The starting design is a 65-residue minibinder with two helices, set against a sulfotransferase domain-containing protein from Pseudomonadota.

Target sequence: MKNNVIVATHHKTGTVWMATVFKAIAADLGVTYVDYGSQREHLEDGLKSPFILFNYDSDFRGHSDLLSRDDVRILHLIRDPRDVLISAMHYHCKSEESWLHEPVPGYNNVTYQRRLNAFATRYEQYVFEMENSTDSTLRDMQGWQYGRANCFEARYEELRQDAQMAYWTTIADFLGFDAAEQQVCRQRFWQYSLFGSLGRGHKHVRSGDVAQWKHEFTPELAAAFSRKFPRVLQALGYEPDERWVSDVRGPAVAARGPSGGLVSTLGRLASRPLERFKFVGRRA

Starting binder sequence: MLTIKEKRREGFEEDMERFARRIRNFARRADELERDMRRNGPRDRRNREELRELREEAEDLQDLI

Predicted structure:
């Protein structure tokens, strides 16, 4: 490694995924892996170079000088804030993370998870999530210092669709891994990727797309999101303005239904005849 | 919420280890299903059930990351 590496993520931006990949890379290369969250109070003894340091919330209070070191390259990872909200809300409804199960005095000693699951509507769940855990996540992503010459600003959507690993290889090269080390980076990225670790035999099992908000957001949720976070999408380069709000149709088709997303697409195509037994094949 | 943010730190290592274990198991099961599909075909009852379970696991893993 030419440089020390810092990886900085946010909640639901691929944090567990990237931490798993970089910890495995560090082990294969025999370099120090630093979990910043557990070690931030002990960094005064110095970091053993070369290192890979992982910060799962991008909060460097007390150690922000690490980001300015001449011998450091940074990978900073963001995701579409609308998808962060969706991912966080669904995850918090079922996760075993301990903080979700601690009584909160402000909720009459009900836990975050119970409070979230007690709402009568999905809309209420998203509004609660926007006003609580996800509020700080989105503000942190917007408040990051973009434009550092030693920082690669990566998008979850690009990594999630990087089946040829061209984007990942560009990142590994930027971080200062040599050709042999980049092979290790590719092997571990592939291993822990839902599209990669499935191998050639996994063609029967394809999972989720990016841009889940297109199927999950209602017009009411889009309006509420836009009021709460009027500039976050523009600041992060996901929308040019707020006009996307007026384009939201709502989930006429369930986001998780077996053919739900296809029905909305076929609504454009079809008006189809029901004569399935004719030889007139329908083109998609 | 500073307190919620700080408390999330405590579960992270466990989530990472759980993710790594589950994706390795997913990969093994998917390889086995590919072989079983070649042997018994895609309409086999056990193959259809395993495919359904793997699709559910893939969605759960996507939610974890």
């Amino acid at each position: 490694m030419k440089n020390n590496v810092i990886v900085a993520t946010h909640h639901k931006t691929g944090t567990v995924w990237m931490a798993t990949v970089f910890k495995a890379i560090a082990a294969d290369l025999g370099v120090t892996y630093v979990d910043y969250g557990s070690q931030r109070e002990h960094l005064e003894d110095g970091l053993k170079s070369p290192f890979i340091l992982f910060n799962y919330d991008s909060d460097f209070r007390g150690h922000s000088d690490l980001l300015s070191r001449d011998d450091v390259r940074i990978l900073h990872l963001i995701r579409d804030p609308r998808d962060v909200l969706i991912s966080a809300m669904h995850y918090h409804c079922k996760s075993e993370e301990s903080w979700l199960h601690e009584p909160v005095p402000g909720y009459n000693n009900v836990t975050y998870q119970r409070r979230l699951n007690a709402f009568a509507t999905r809309y209420e769940q998203y509004v609660f999530e926007m006003e609580n855990s996800t509020d700080s996540t989105l503000r942190d992503m917007q408040g990051w210092q973009y434009g550092r010459a030693n920082c690669f600003e990566a998008r979850y959507e690009e990594l999630r669709q990087d089946a040829q690993m061209a984007y990942w290889t560009t990142i590994a090269d930027f971080l200062g891994f040599d050709a042999a080390e980049q092979q290790v980076c590719r092997q571990r990225f592939w291993q822990y990727s839902l599209f990669g670790s499935l191998g050639r035999g996994h063609k029967h099992v394809r999972s989720g797309d990016v841009a889940q908000w297109k199927h999950e957001f209602t017009p009411e949720l889009a309006a509420a999101f836009s009021r709460k976070f009027p500039r976050v999408l523009q600041a992060l380069g996901y929308e040019p303005d707020e006009r996307w709000v007026s384009d939201v149709r709502g989930p006429a088709v369930a986001a998780r239904g077996p053919s739900g997303g296809l029905v909305s697409t076929l609504g454009r195509l079809a008006s189809r005849p029901l004569e399935r037994f004719k030889f007139v094949g329908r083109r998609a | 919420m500073l307190t919620i943010k700080e408390k999330r730190r405590e579960g992270f290592e466990e989530d990472m280890e759980r993710f790594a274990r589950r994706i390795r198991n997913f990969a093994r099961r998917a390889d086995e299903l590919e072989r079983d599909m070649r042997r018994n075909g895609p309409r086999d009852r056990r193959n259809r059930e395993e495919l359904r379970e793997l699709r559910e696991e893939a969605e759960d893993l996507q939610d974890l990351i």

The binder's opening loop lies by target Trp99 and Tyr56. Along its first helix, Phe12, Met16, Phe19 and Ile23 cover a patch that includes target Val16, Ala19, Tyr192 and Leu194. Both helices meet the target loop around His204, and the binder's last residue, Ile65, rests against target Trp17 and Tyr156.

All structures and effects here are computed, not measured, and each effect comes from comparing predicted interfaces. Every mutant changes one binder residue in the incumbent, the best design up to that point.

Leu61→Phe, in the second helix, is predicted to weaken binding. Both side chains lie against target Leu194, but with the ring the binder settles differently. Among other changes, binder Gln62 loses its hydrogen bond to target Arg160, and binder Ala20 leaves target Tyr192. The extra bulk may disturb the fit without finding a new partner. Leu61 stays.

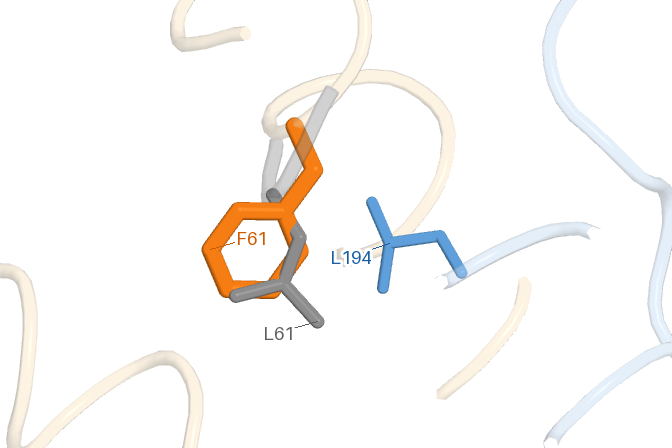
Leu61→Phe beside target Leu194, with the old side chain in gray, the new one in orange and the target in blue. Dashes in these pictures mark polar contacts in a single prediction; the text follows the consensus of the predictions, so the two can differ.

Asp63→Glu, near the end of that helix, leaves computed binding about the same. The binder moves, yet either acid forms a salt bridge with target Lys94 and a hydrogen bond from its backbone to target Lys12. The added length brings no new interaction, and Asp63 is kept.

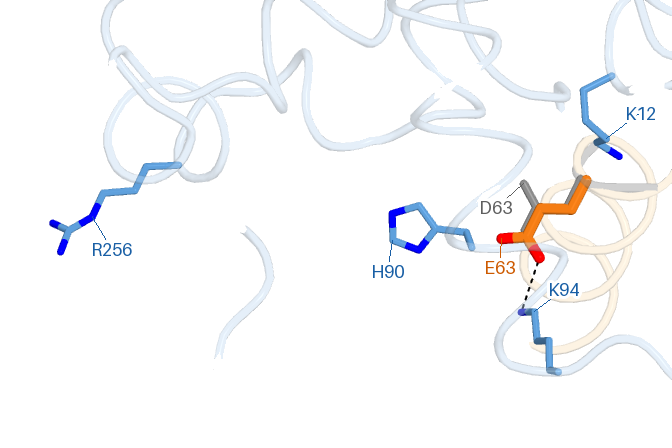
Asp63→Glu with target Lys12, His90, Lys94 and Arg256.

With Ile23→Met, in the first helix, predicted affinity is higher. Isoleucine touches target Tyr192 and Leu194, while methionine keeps both and also reaches Ser193. Its longer, flexible chain plausibly follows this surface more closely. The binder also repositions, gaining a salt bridge from its Glu17 to target Lys23 and shedding some contacts elsewhere, so the benefit may not be purely local. This mutant becomes the incumbent.

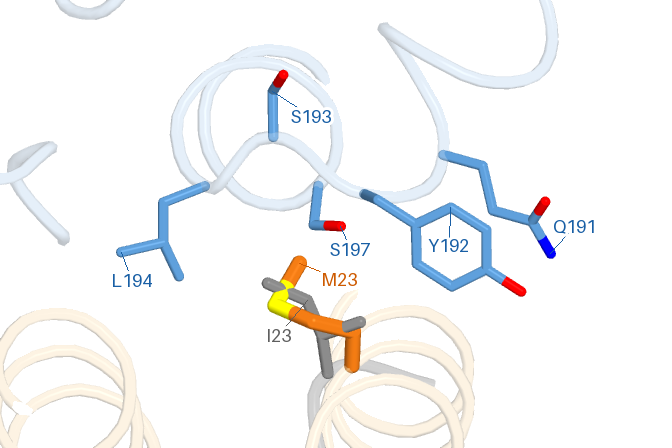
Ile23→Met with target Gln191, Tyr192, Ser193, Leu194 and Ser197.

Glu10→Asp, in the opening loop, is predicted to strengthen binding. Glutamate only grazes target Ser98, whereas aspartate hydrogen-bonds to it. The charge is unchanged, so the shorter chain probably places the carboxylate better. Elsewhere, binder Ala30 regains contact with target His202 and the Glu17 salt bridge disappears. Asp10 is carried forward with Met23.

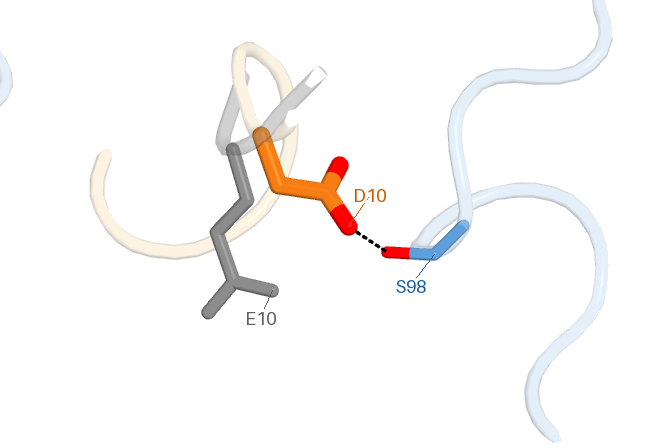
Glu10→Asp beside target Ser98.

Asp15→Glu, in the first helix, makes no appreciable difference to predicted affinity. The longer acid touches target Val16 and hydrogen-bonds to target Tyr91, but it remains near the similarly charged target Glu97. Binder Asp63 also loses its salt bridge to target Lys94. Gains and losses may cancel, and the incumbent stands.

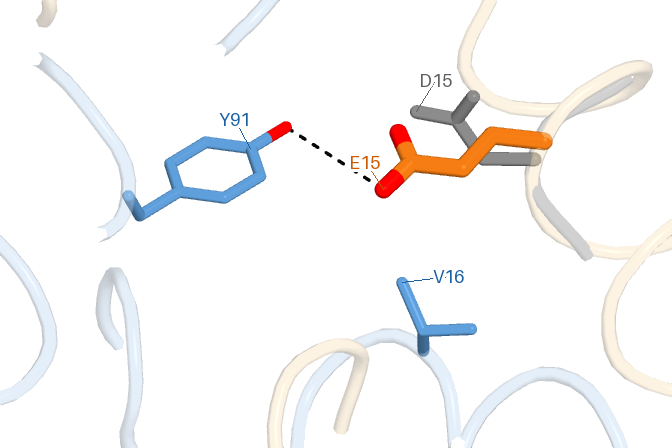
Asp15→Glu with target Val16 and Tyr91.

After Glu34→Leu, further along the first helix, computed binding holds level. Glutamate lies against target Arg200, while leucine finds no lasting partner, and a few other contacts with the target loop around His204 lapse. These contacts appear to contribute little, and a hydrophobic side chain offers no advantage here. Glu34 remains.

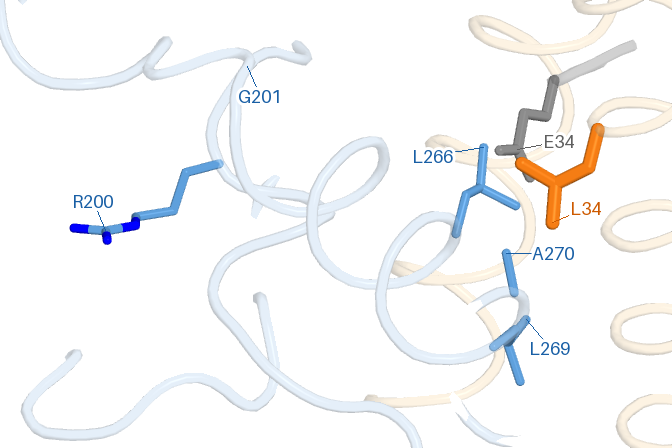
Glu34→Leu with target Arg200, Gly201, Leu266, Leu269 and Ala270.

The Ala58→Asp mutant is expected to bind about as well as the incumbent. Both residues at this second-helix position only brush target Leu194 and Val205, which may be why a charge is tolerated beside these hydrophobic groups. A salt bridge appears between binder Arg8 and target Glu41 without changing the outcome. Ala58 is retained.

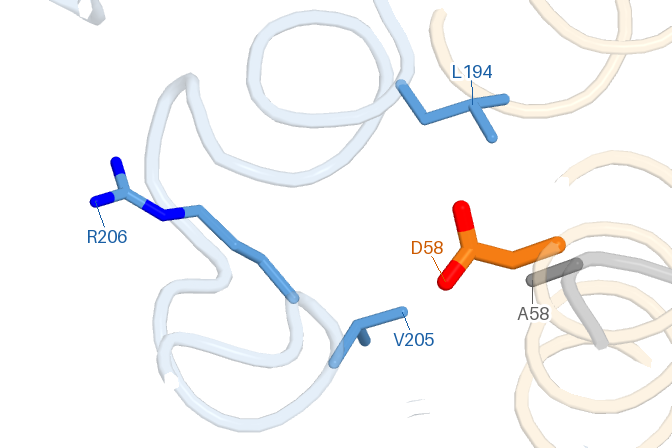
Ala58→Asp with target Leu194, Val205 and Arg206.

Leu51→Tyr, also in the second helix, has essentially no effect on predicted binding. Leucine touches target His204 and Val205, and tyrosine keeps only Val205. The site seems to accept a larger ring without rewarding it, so Leu51 stays.

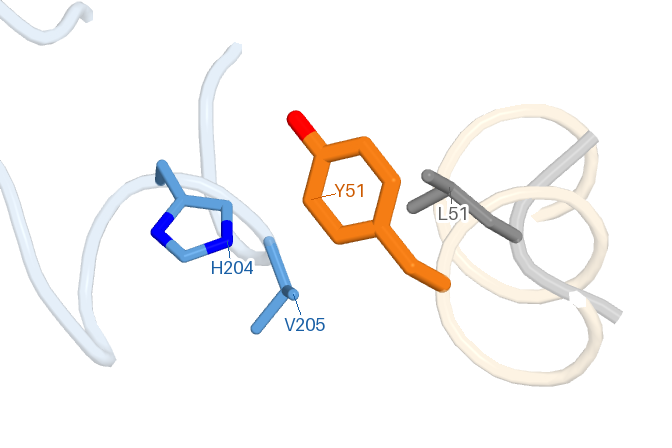
Leu51→Tyr with target His204 and Val205.

Computed binding goes up with Phe12→Leu, at the start of the first helix. Phenylalanine contacts target Thr15, Val16, Ala19, Phe54 and Tyr56, and leucine gives up Ala19 and Phe54, so the local contacts alone do not explain the gain. A smaller hydrophobic side chain may let the adjoining loop settle better: binder Lys7 now meets target Trp99, and binder Arg8 pairs with target Glu41. That comes with binder Asp10 nearing the negative target Glu97 and binder Asp63 losing its salt bridge. Leu12 joins Asp10 and Met23 in the incumbent.

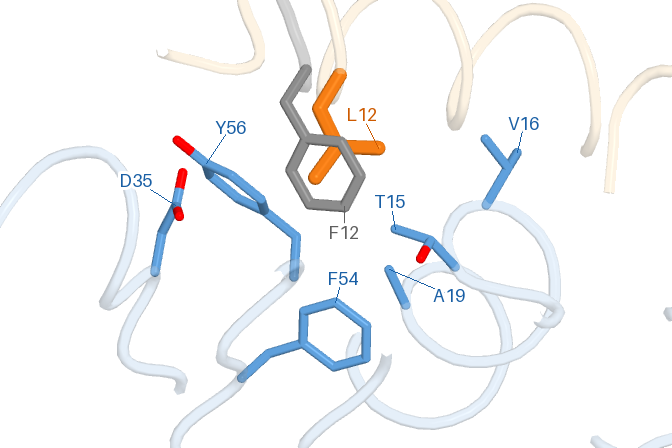
Phe12→Leu with target Thr15, Val16, Ala19, Asp35, Phe54 and Tyr56.

Predicted affinity is about unchanged by Met16→Val, one helical turn further on. Methionine lies against target Ala19 and Lys23, while the shorter valine meets Ala19 and Thr20. One nonpolar contact seems to substitute for another, and Met16 is kept.

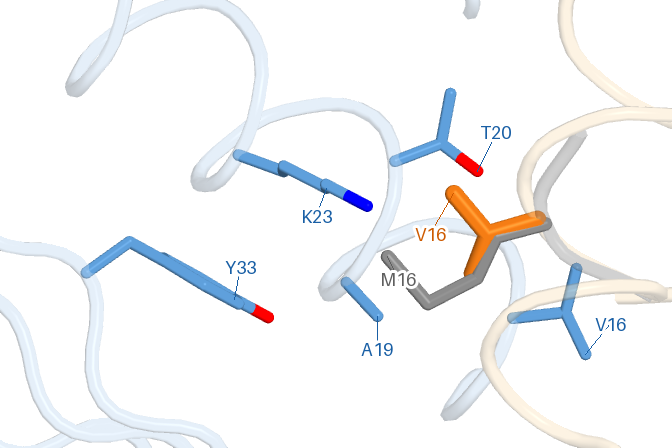
Met16→Val with target Val16, Ala19, Thr20, Lys23 and Tyr33.

Asp60→Glu is neutral for computed binding. Neither acid makes a persistent contact with the target from this second-helix position, so lengthening the side chain has little to act on. The mutation is not adopted.

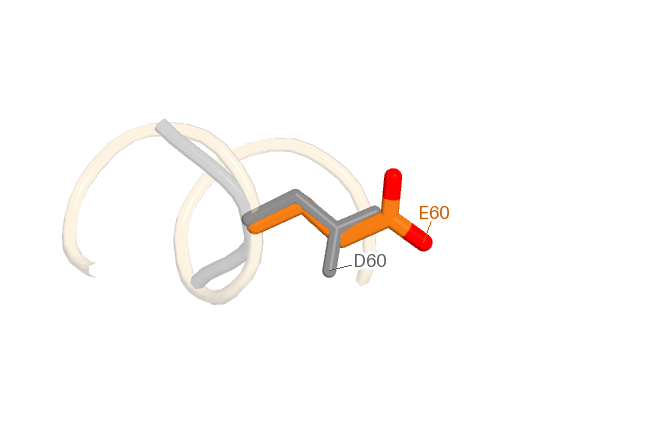
Asp60→Glu, with no target residue close enough to be drawn.

Gln62→Glu, in the same helix, gives a mutant expected to be neither a stronger nor a weaker binder. Glutamate turns the contact with target Arg160 into a salt bridge and also touches target Ser207. Like glutamine, it meets target Leu194 and hydrogen-bonds to the backbone of target Gly208. The cost of stripping water from a charged group may offset the new pairing. Gln62 remains.

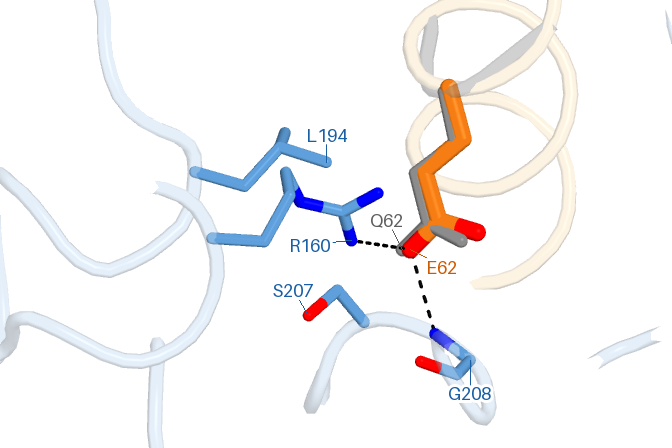
Gln62→Glu with target Arg160, Leu194, Ser207 and Gly208.

With Leu12→Ile, computed binding stays much where it was. Isoleucine keeps the contact with target Tyr56 but not those with target Thr15 and Val16. This suggests that a nonpolar side chain of this size matters more than the exact residues it touches. The incumbent keeps Leu12.

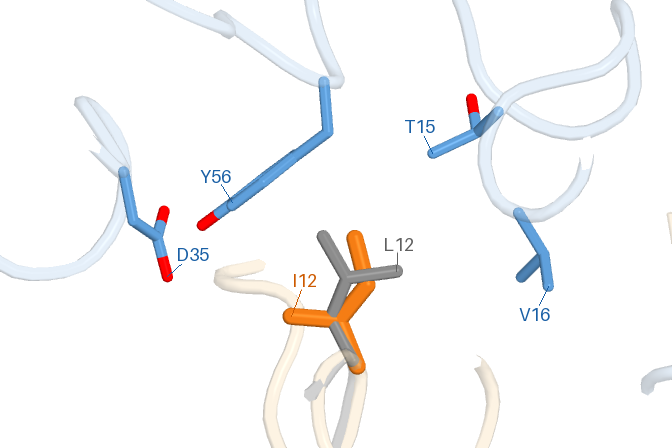
Leu12→Ile with target Thr15, Val16, Asp35 and Tyr56.

Phe19→Tyr, in the first helix, is predicted to leave binding about as it is. Either ring sits among target Val16, Trp17, Thr20 and Tyr192, and the hydroxyl adds a hydrogen bond to the backbone of that target tyrosine. The bond may simply replace one the hydroxyl would make with water. Phe19 is retained.

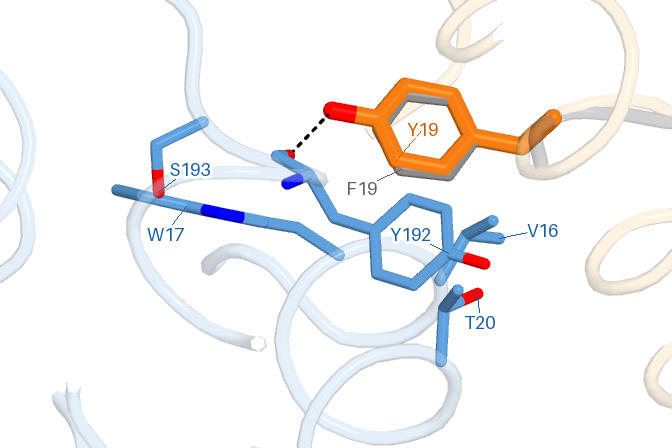
Phe19→Tyr with target Val16, Trp17, Thr20, Tyr192 and Ser193.

The Leu12→Gln mutant is expected to be a much weaker binder. Glutamine touches target Tyr56 but loses target Thr15 and Val16, and binder Arg9 loses a contact with target Glu97. Isoleucine gives up the same local contacts at no evident cost, so polarity is the likelier cause: an amide without hydrogen-bond partners is poorly suited to a site that accepts hydrocarbon. Leu12 stays.

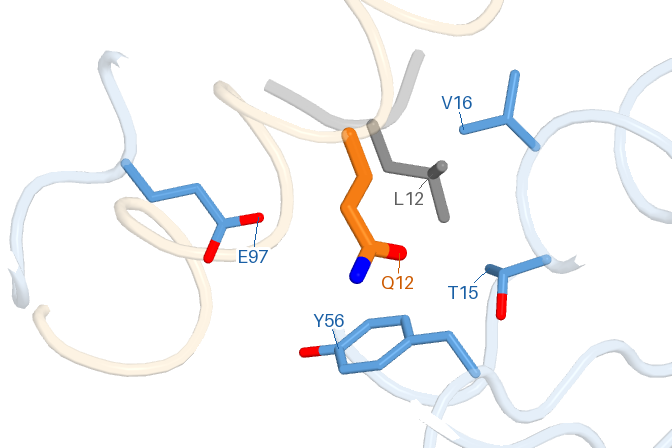
Leu12→Gln with target Thr15, Val16, Tyr56 and Glu97.

The best design overall carries Glu10→Asp, Phe12→Leu and Ile23→Met. Its predicted affinity is far higher than that of the starting design, and its interface is modelled with confidence.

Final binder sequence: MLTIKEKRRDGLEEDMERFARRMRNFARRADELERDMRRNGPRDRRNREELRELREEAEDLQDLI

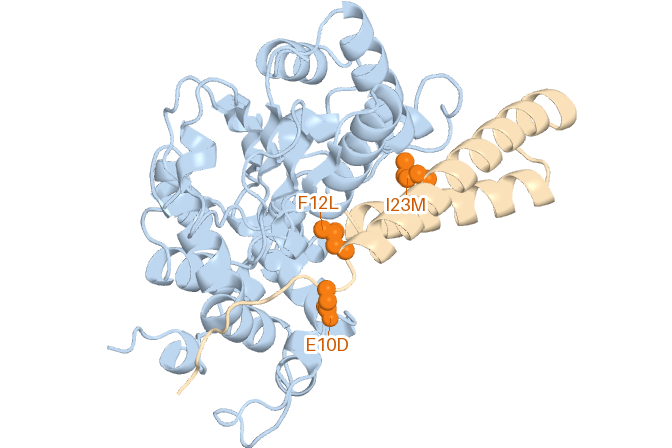
The final complex, with the target in pale blue, the binder in pale orange and the side chains that differ from the start as orange spheres.

Against this target, the predictions favor a largely nonpolar face on the binder's first helix. Position 12 does best with a medium-sized aliphatic residue, leucine or isoleucine, beside target Tyr56. Position 23 prefers flexible methionine to isoleucine along target Tyr192 to Leu194. Between them, position 16 accepts methionine or valine, and position 19 accepts phenylalanine or tyrosine by target Trp17. In the opening loop, position 10 favors the shorter acid, which hydrogen-bonds to target Ser98.

The rest of the modelled interface includes binder Leu61 against target Leu194, Gln62 by target Arg160 and Gly208, and Asp63 hydrogen-bonding through its backbone to target Lys12. Binder Arg9, Phe26 and Ile65 also make extensive contact, though their importance is untested.

The predictions argue most strongly against polar glutamine at position 12, and also against phenylalanine there or at position 61. The substitutions tried at positions 15, 34, 51, 58, 60, 62 and 63 offer no clear gain, and an extra hydrogen bond or salt bridge does not by itself raise predicted affinity.